Tuning a nanobody against a NADAR domain protein

The surface covered by this nanobody is made of helices and neighbouring strands and loops, where hydrophobic side chains lie among acidic and basic ones. It belongs to a NADAR domain-containing protein from Gammaproteobacteria. All structures and binding outcomes here are computed, not measured.

Target: MPLFPPDNDTAMYFSMDDPNQLVSRLANFPFLLDDEVWQSVEHYYQANKFIKPNYQTKIRLAVTSERARKLGQTWLQRKRPDFKQVRATLMTRAVYTQCRTHAELAERLLATGEQDLVESSQYDYFWGCGRDRRGHNQFGQVLMNVRAKLNSERSEAV

Starting nanobody: QVQLVESGGGLVQPGGSLRLSCAASGSIASFDTTGWYRQAPGKQRELVAHIIGSVITKYADSVKGRFTISRDNAKNTVYLQMNSLKPEDTAVYYCNERRETFRPNDPFGFDVYDSWGQGTQVTVSS

The two are predicted to dock like this:
Amino acid sequence: MPLFPPDNDTAMYFSMDDPNQLVSRLANFPFLLDDEVWQSVEHYYQANKFIKPNYQTKIRLAVTSERARKLGQTWLQRKRPDFKQVRATLMTRAVYTQCRTHAELAERLLATGEQDLVESSQYDYFWGCGRDRRGHNQFGQVLMNVRAKLNSERSEAV
Amino acid sequence: QVQLVESGGGLVQPGGSLRLSCAASGSIASFDTTGWYRQAPGKQRELVAHIIGSVITKYADSVKGRFTISRDNAKNTVYLQMNSLKPEDTAVYYCNERRETFRPNDPFGFDVYDSWGQGTQVTVSS
Repeated sequence: MPLFPPDNDTAMYFSMDDPNQLVSRLANFPFLLDDEVWQSVEHYYQANKFIKPNYQTKIRLAVTSERARKLGQTWLQRKRPDFKQVRATLMTRAVYTQCRTHAELAERLLATGEQDLVESSQYDYFWGCGRDRRGHNQFGQVLMNVRAKLNSERSEAV
Repeated sequence: QVQLVESGGGLVQPGGSLRLSCAASGSIASFDTTGWYRQAPGKQRELVAHIIGSVITKYADSVKGRFTISRDNAKNTVYLQMNSLKPEDTAVYYCNERRETFRPNDPFGFDVYDSWGQGTQVTVSS
């Protein structure tokens, strides 16, 4: 007998890398953050790994999100020493700002109600759930935190 | 440090047009989000239009299709082209520049810094 399906059948599984799903790191929805316009969440996230302003600018001006990601994978540039401690905050700020800028994204996210959101990456154990579901699902947590913040803002505005 | 000076207001007949200008002076880092608000007598100040990072424009429903916001970065100037003016557009129009600065280690906490012009009167005759 094959193993049972996953036991969280009320969760919404999604891919952070699919521009057509929910809210993607790669999707081109431009936003203003830290006095610069960013093409995507990925551009912002990858640029903020690094200390040297010239390399940060190279990533910001990358023609695609995929290129920005590739530039962020280098071992030849000095990363900020606290990156592991701040990366969830940086991702959250970028996603939040992008949703505040583009009502379509905010609406997609709010339409998920109170469902648990699980990023389905088989190999990313920090941002996703990983193959064995032992991953931290931090991108799902980012989206749920942003969703809660957007809901709070709607209640206060009314 | 940023000072905003509006011009281009005046008296105009219904159906007419005006172009408002907002010139930034002094030491300008950048226009982060710039826009126009208006306040009619006895009413709250309301958003008319804003432009975010010179790229993203948003309009109040009451002015969509009639008003156009634009920015000339070389002149540090934001414009509001107002066409098909109606008596209900009568108000003092204020230019605004808004900066939001996230606090360290807080994913949602930011401080808001607003700069405002002195306002320019627009009167649509009636």

Numbering is sequential along each chain, with no antibody scheme applied. Every replacement is made in the binder, and each variant is built on, and compared with, the best design so far.

1. With p.Phe102Leu in CDR3, the variant ranks far lower and is set aside. The phenylalanine rests against target Leu33, Arg93 and Tyr96, whereas with leucine the model cannot place the binder reliably. Leucine is also hydrophobic, so that property alone seems insufficient here.

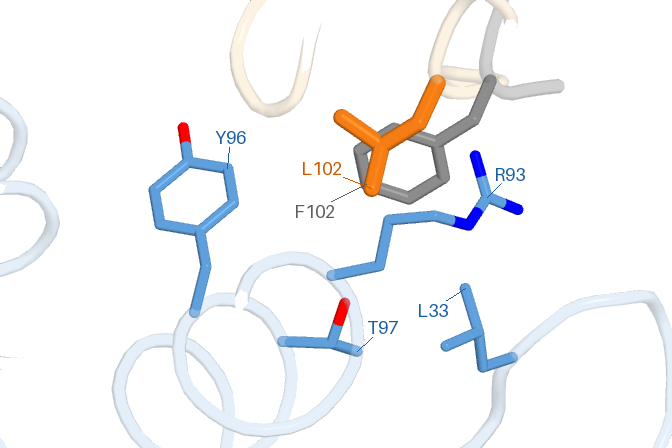
The p.Phe102Leu site with target Leu33, Arg93, Tyr96 and Thr97, showing the old side chain in gray, the new in orange and target residues in blue. These views use one predicted model apiece and draw its polar contacts as dashes; the discussion ignores those that don't recur across predictions.

2. In CDR1, p.Phe31Lys ranks higher and becomes the best design so far. The phenylalanine has no lasting contact with the target, while the lysine lies against target Asp35. A positive side chain plausibly suits this acidic patch, although no salt bridge from it is seen in this variant.

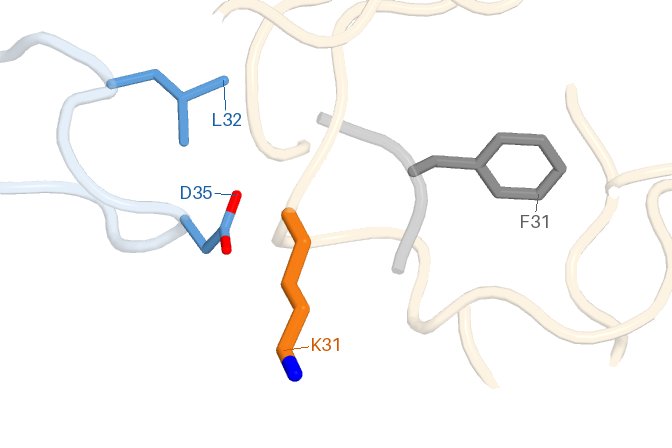
The p.Phe31Lys site with target Leu32 and Asp35, the old binder overlaid on the new pose.

3. The CDR3 replacement p.Pro104Glu leaves the ranking about level and is not kept. Both residues only graze target Arg93, so the added negative charge apparently finds little use. Elsewhere, binder Lys58 gains a hydrogen bond to the backbone of target Arg100, without evident benefit.

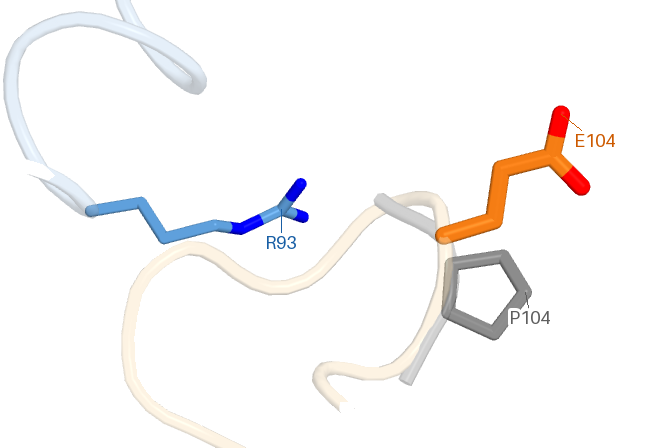
The p.Pro104Glu site beside target Arg93.

4. Introducing p.Phe110Glu in CDR3 gives a variant that ranks far lower. The ring sits against target Tyr96 and Arg100, and with glutamate no dependable complex is predicted. A nearby arginine does not guarantee that an acid will fit: the shorter, negative side chain may cover the tyrosine poorly.

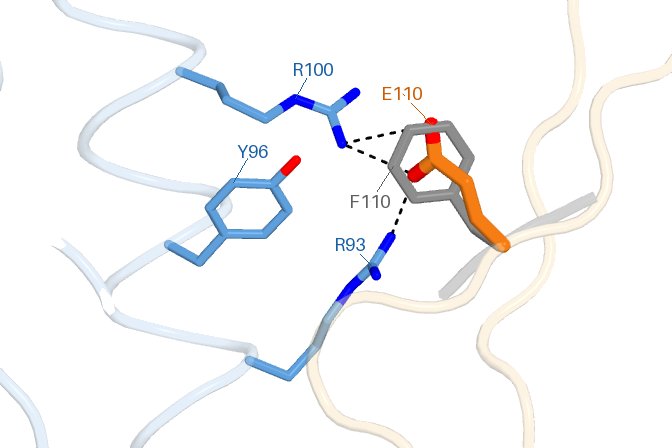
The p.Phe110Glu site with target Arg93, Tyr96 and Arg100.

5. The variant p.Phe102Pro in CDR3 ranks about the same and is not adopted. Of the phenylalanine's three target partners, proline retains only Arg93, and binder Asp106 loses its backbone hydrogen bond to that residue. However, binder Pro107 now reaches target Arg93, and binder Phe110 reaches both Leu33 and Arg93. These neighbours may compensate, which could explain why proline is tolerated where leucine is not.

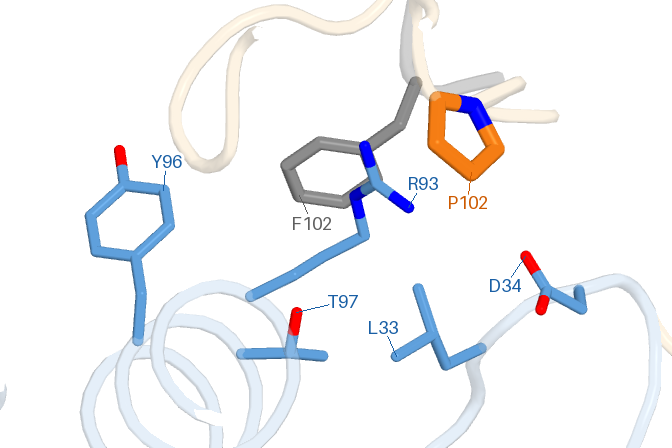
The p.Phe102Pro site with target Leu33, Asp34, Arg93, Tyr96 and Thr97.

6. After p.Glu100Arg in CDR3, the design ranks far lower. The glutamate forms a salt bridge with target Arg100, and the reversed charge leaves the binder without a trustworthy predicted position. Losing that bridge is the likely cause, perhaps compounded by repulsion.

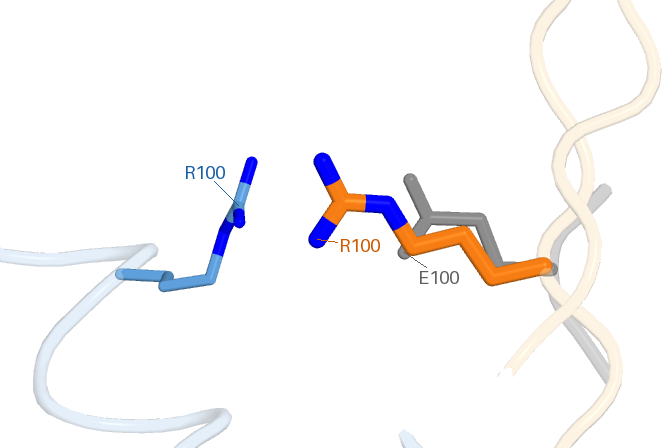
The p.Glu100Arg site beside target Arg100.

7. At the CDR2 end of the interface, p.Lys58Asn ranks higher and is carried forward alongside Lys31. Lysine and asparagine each form a hydrogen bond with the backbone of target Thr101, so the contacts do not explain the gain. Removing a positive charge in the vicinity of target Arg100 is one possibility.

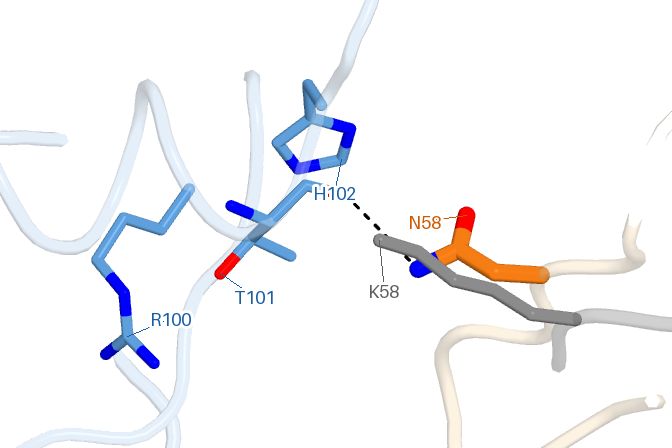
The p.Lys58Asn site with target Arg100, Thr101 and His102.

8. The ranking hardly moves with p.Asp106His in CDR3, and aspartate stays. The backbone hydrogen bond to target Arg93 survives, as expected of a contact that needs no particular side chain. Binder Arg98 also comes near the similarly charged target Arg100, at no clear cost.

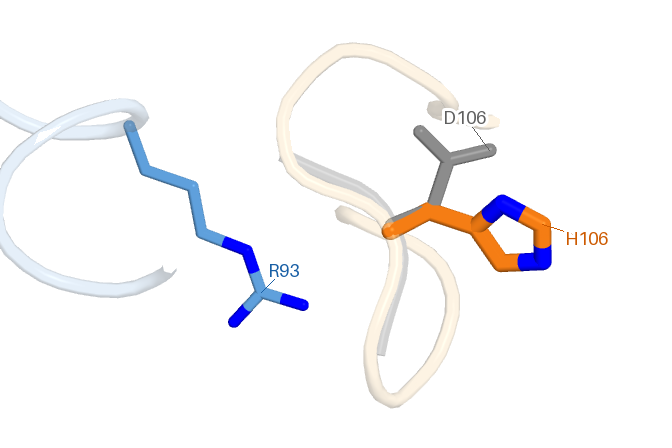
The p.Asp106His site beside target Arg93.

9. Next, p.Phe110Arg in CDR3 ranks on a par with the best design so far and is not retained. Phenylalanine contacts target Tyr96 and Arg100; arginine still lies along the tyrosine and adds a hydrogen bond to it, but brings positive charge near target Arg100. These effects may cancel, with its long, flat-ended side chain covering the tyrosine better than glutamate can. Binder Ile56 also gains target Phe31, while binder Pro107 loses target Thr89.

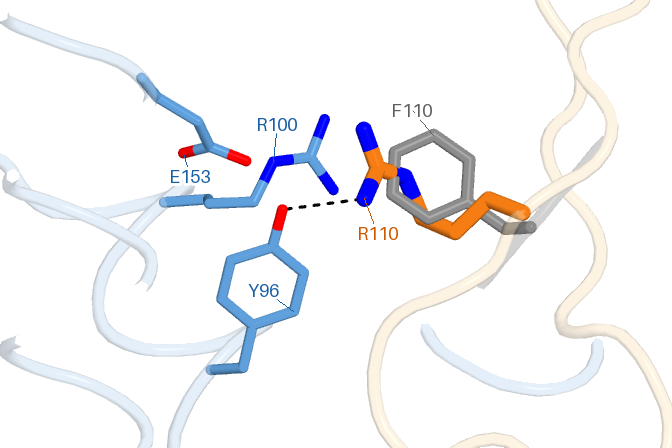
The p.Phe110Arg site with target Tyr96, Arg100 and Glu153.

10. Adding p.Asp32Arg in CDR1 yields a design that ranks higher, now the best design so far. The aspartate only brushes target Leu32, and in the starting design it lay near the like charge of target Asp35. Arginine forms a salt bridge with Asp35, which probably accounts for the improvement. In CDR2, binder Val55 takes over from Ile56 against target Pro30.

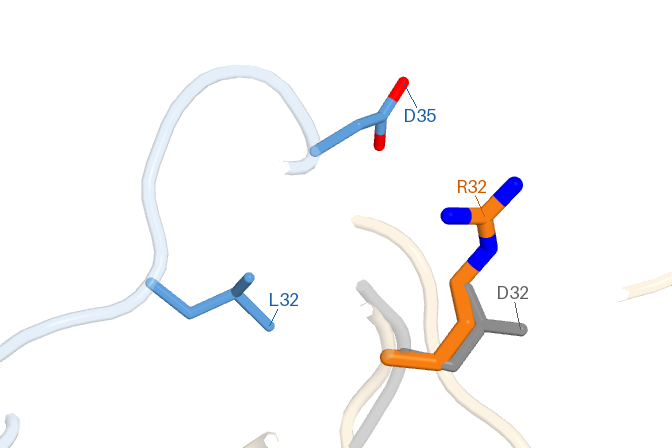
The p.Asp32Arg site with target Leu32 and Asp35.

11. The CDR1 variant p.Ser30Ile ranks lower and is dropped. Serine skims target Val37, but the larger isoleucine finds no consistent partner. Binder Val55 also loses target Pro30 and Val37, suggesting that the branched side chain disturbs neighbouring CDR2.

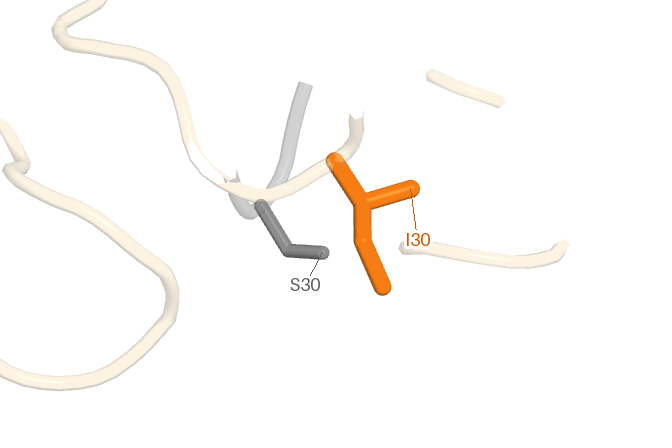
The p.Ser30Ile site, with no target residue near enough to be drawn.

12. Repeated with Arg32 in place, p.Asp106His in CDR3 ranks essentially level and is left out. The backbone hydrogen bond to target Arg93 again persists, although binder Pro107 slips away from target Thr89. Swapping these side chains appears to matter little in either background.

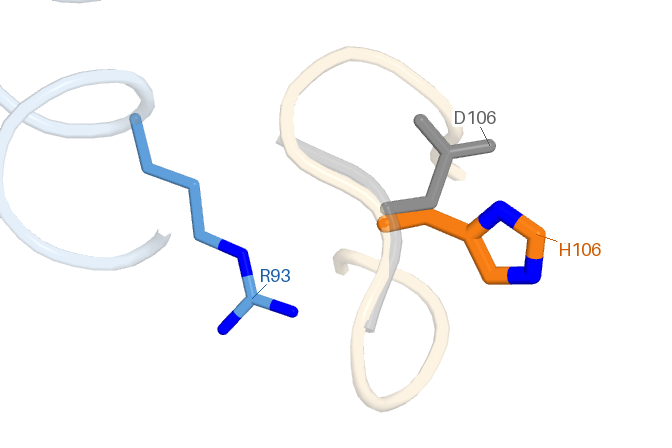
The p.Asp106His site and target Arg93.

13. Also on the Arg32 background, p.Phe110Arg in CDR3 makes no real difference to the ranking, so phenylalanine remains. Arginine again keeps the contact with target Tyr96 and donates a hydrogen bond, while trading the ring's contact with target Arg100 for neighbouring like charges. The exchange once more looks even.

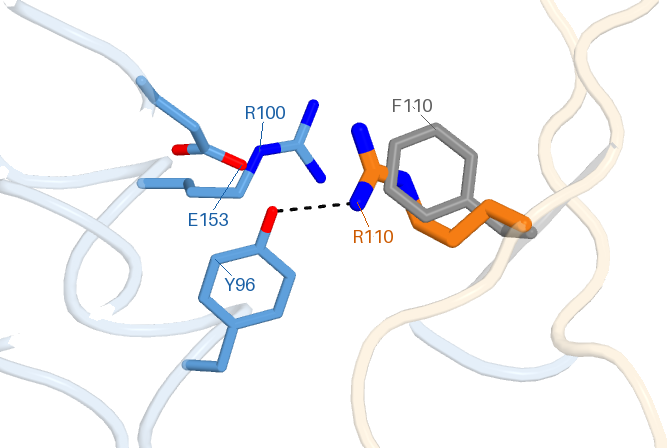
The p.Phe110Arg site among target Tyr96, Arg100 and Glu153.

14. With p.Ser54Gly in CDR2, the design ranks much as before, and serine is kept. Its faint contact with target Val37 disappears, and target Pro30 passes from binder Val55 to Ile56. Binder Asn58 recovers its hydrogen bond to the backbone of target Thr101, which the best design so far no longer shows. The loop seems to have comparably good ways of settling here.

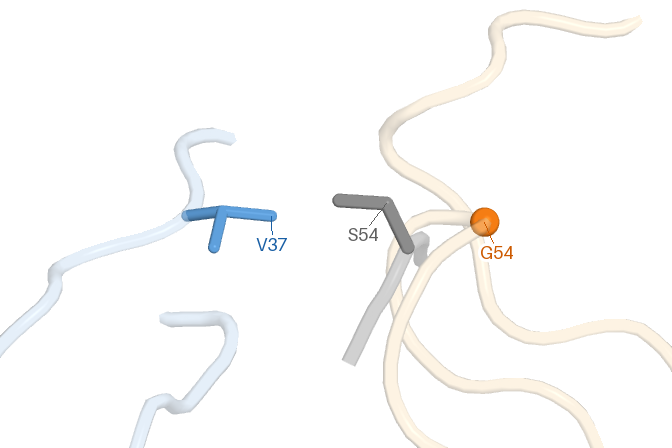
The p.Ser54Gly site beside target Val37.

15. Restoring the original CDR1 residue, p.Lys31Phe ranks lower, so lysine stays. In the current design, lysine lies against target Glu36 and forms a salt bridge with it. Phenylalanine instead touches target Asp35, and binder Arg32 loses its bridge to that residue; target Pro30 again shifts from binder Val55 to Ile56. The loss of both bridges supports the inference that this patch favors positive partners.

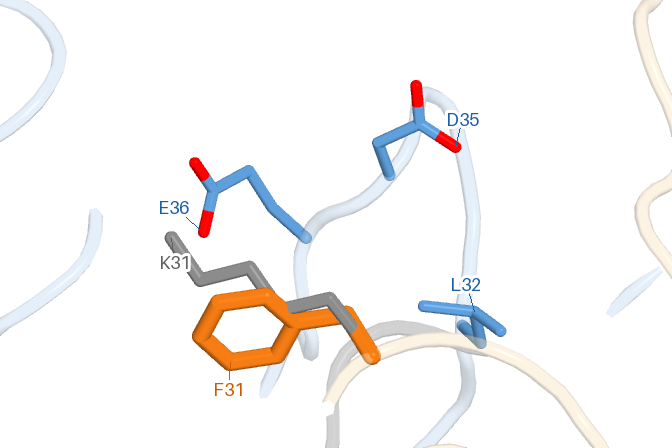
The p.Lys31Phe site with target Leu32, Asp35 and Glu36.

16. In CDR3, p.Phe102Asp ranks lower and is discarded. Aspartate forms a salt bridge with target Arg93, which binder Pro107 now also touches, but gives up the ring's contacts with target Leu33 and Tyr96 and sits near the negative target Asp34. Unlike with proline, binder Phe110 does not take over Leu33. The bridge apparently cannot repay these costs.

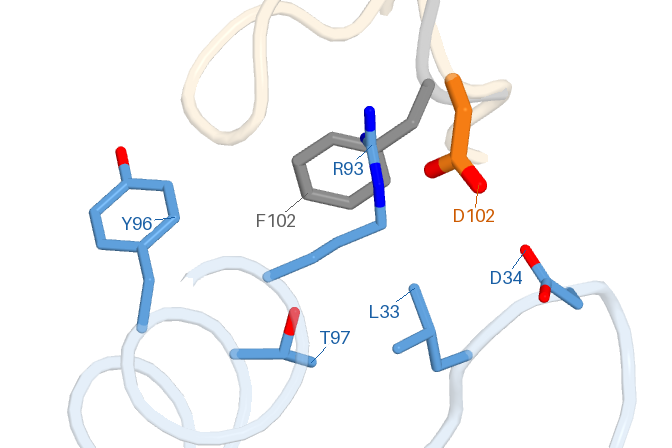
The p.Phe102Asp site with target Leu33, Asp34, Arg93, Tyr96 and Thr97.

17. The design carrying p.Glu100Tyr in CDR3 ranks far lower. Tyrosine replaces the salt bridge to target Arg100 with no stable contact, and binder Asp106 loses its backbone hydrogen bond to target Arg93. Since both a neutral and a positive replacement fare badly, the glutamate's bridge itself seems important.

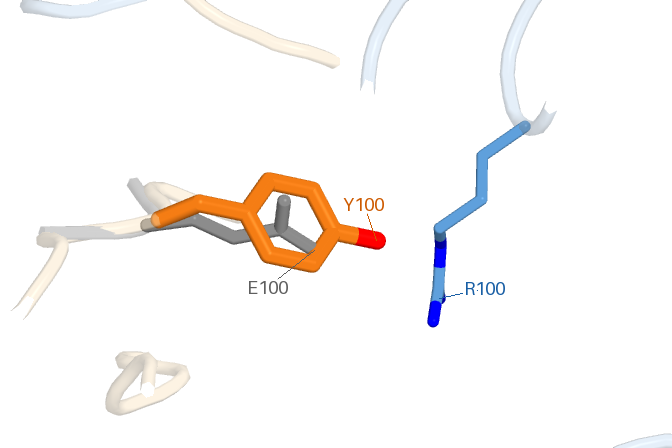
The p.Glu100Tyr site beside target Arg100.

18. Changing CDR1 by p.Thr33Ile gives a variant that ranks lower and is not kept. Both side chains make only glancing contact with target Leu32, so the extra hydrophobicity adds little. Binder Val55 loses target Pro30 and Val37, while Ile56 picks up Pro30. As with isoleucine at binder position 30, the cost may come indirectly through CDR2.

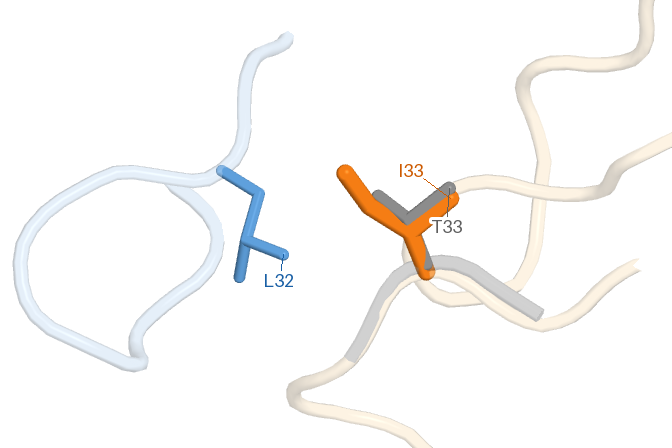
The p.Thr33Ile site beside target Leu32.

The overall best is the variant from step 10, carrying p.Phe31Lys + p.Asp32Arg + p.Lys58Asn. It ranks far higher than the starting design in predicted binding, and its interface is modelled with confidence.

Final nanobody: QVQLVESGGGLVQPGGSLRLSCAASGSIASKRTTGWYRQAPGKQRELVAHIIGSVITNYADSVKGRFTISRDNAKNTVYLQMNSLKPEDTAVYYCNERRETFRPNDPFGFDVYDSWGQGTQVTVSS

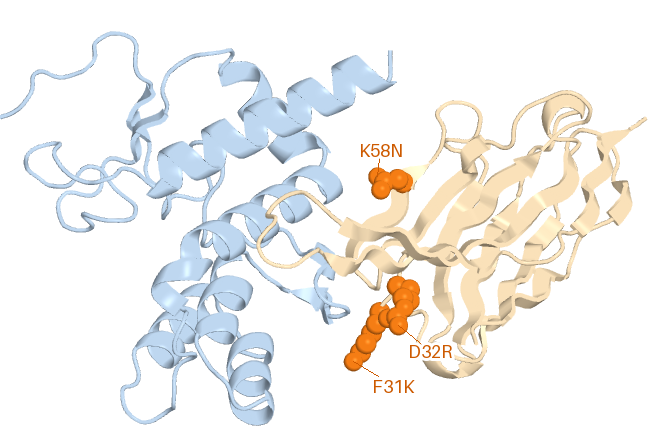
The final complex, with the target in pale blue, the binder in pale orange and side chains that differ from the start as orange spheres.

Against this target, the predictions favor matching charges patch by patch. Target Asp35 and Glu36 suit positive side chains, supplied by binder Lys31, Arg32 and Arg99. Target Arg100 calls for an acid, supplied by binder Glu100.

The predicted aromatic core lies in CDR3. Binder Phe102 covers target Leu33, Arg93 and Tyr96, and binder Phe110 covers target Tyr96 and Arg100. Proline at 102 and arginine at 110 are each tolerated without advantage. Binder Phe108, never varied, spans target Thr92, Tyr96, Asn145, Val146 and Lys149, while the backbone of binder residues 103 and 106 holds target Arg93. In CDR2, hydrophobic Ile52 meets target Leu32, Val55 meets target Pro30, Phe31 and Val37, and asparagine is favored over lysine at 58.

On the binder, the predictions argue against losing the acid at 100, placing an acid at 102 or 110, using leucine at 102, returning to phenylalanine at 31 or aspartate at 32, and introducing isoleucine at 30 or 33.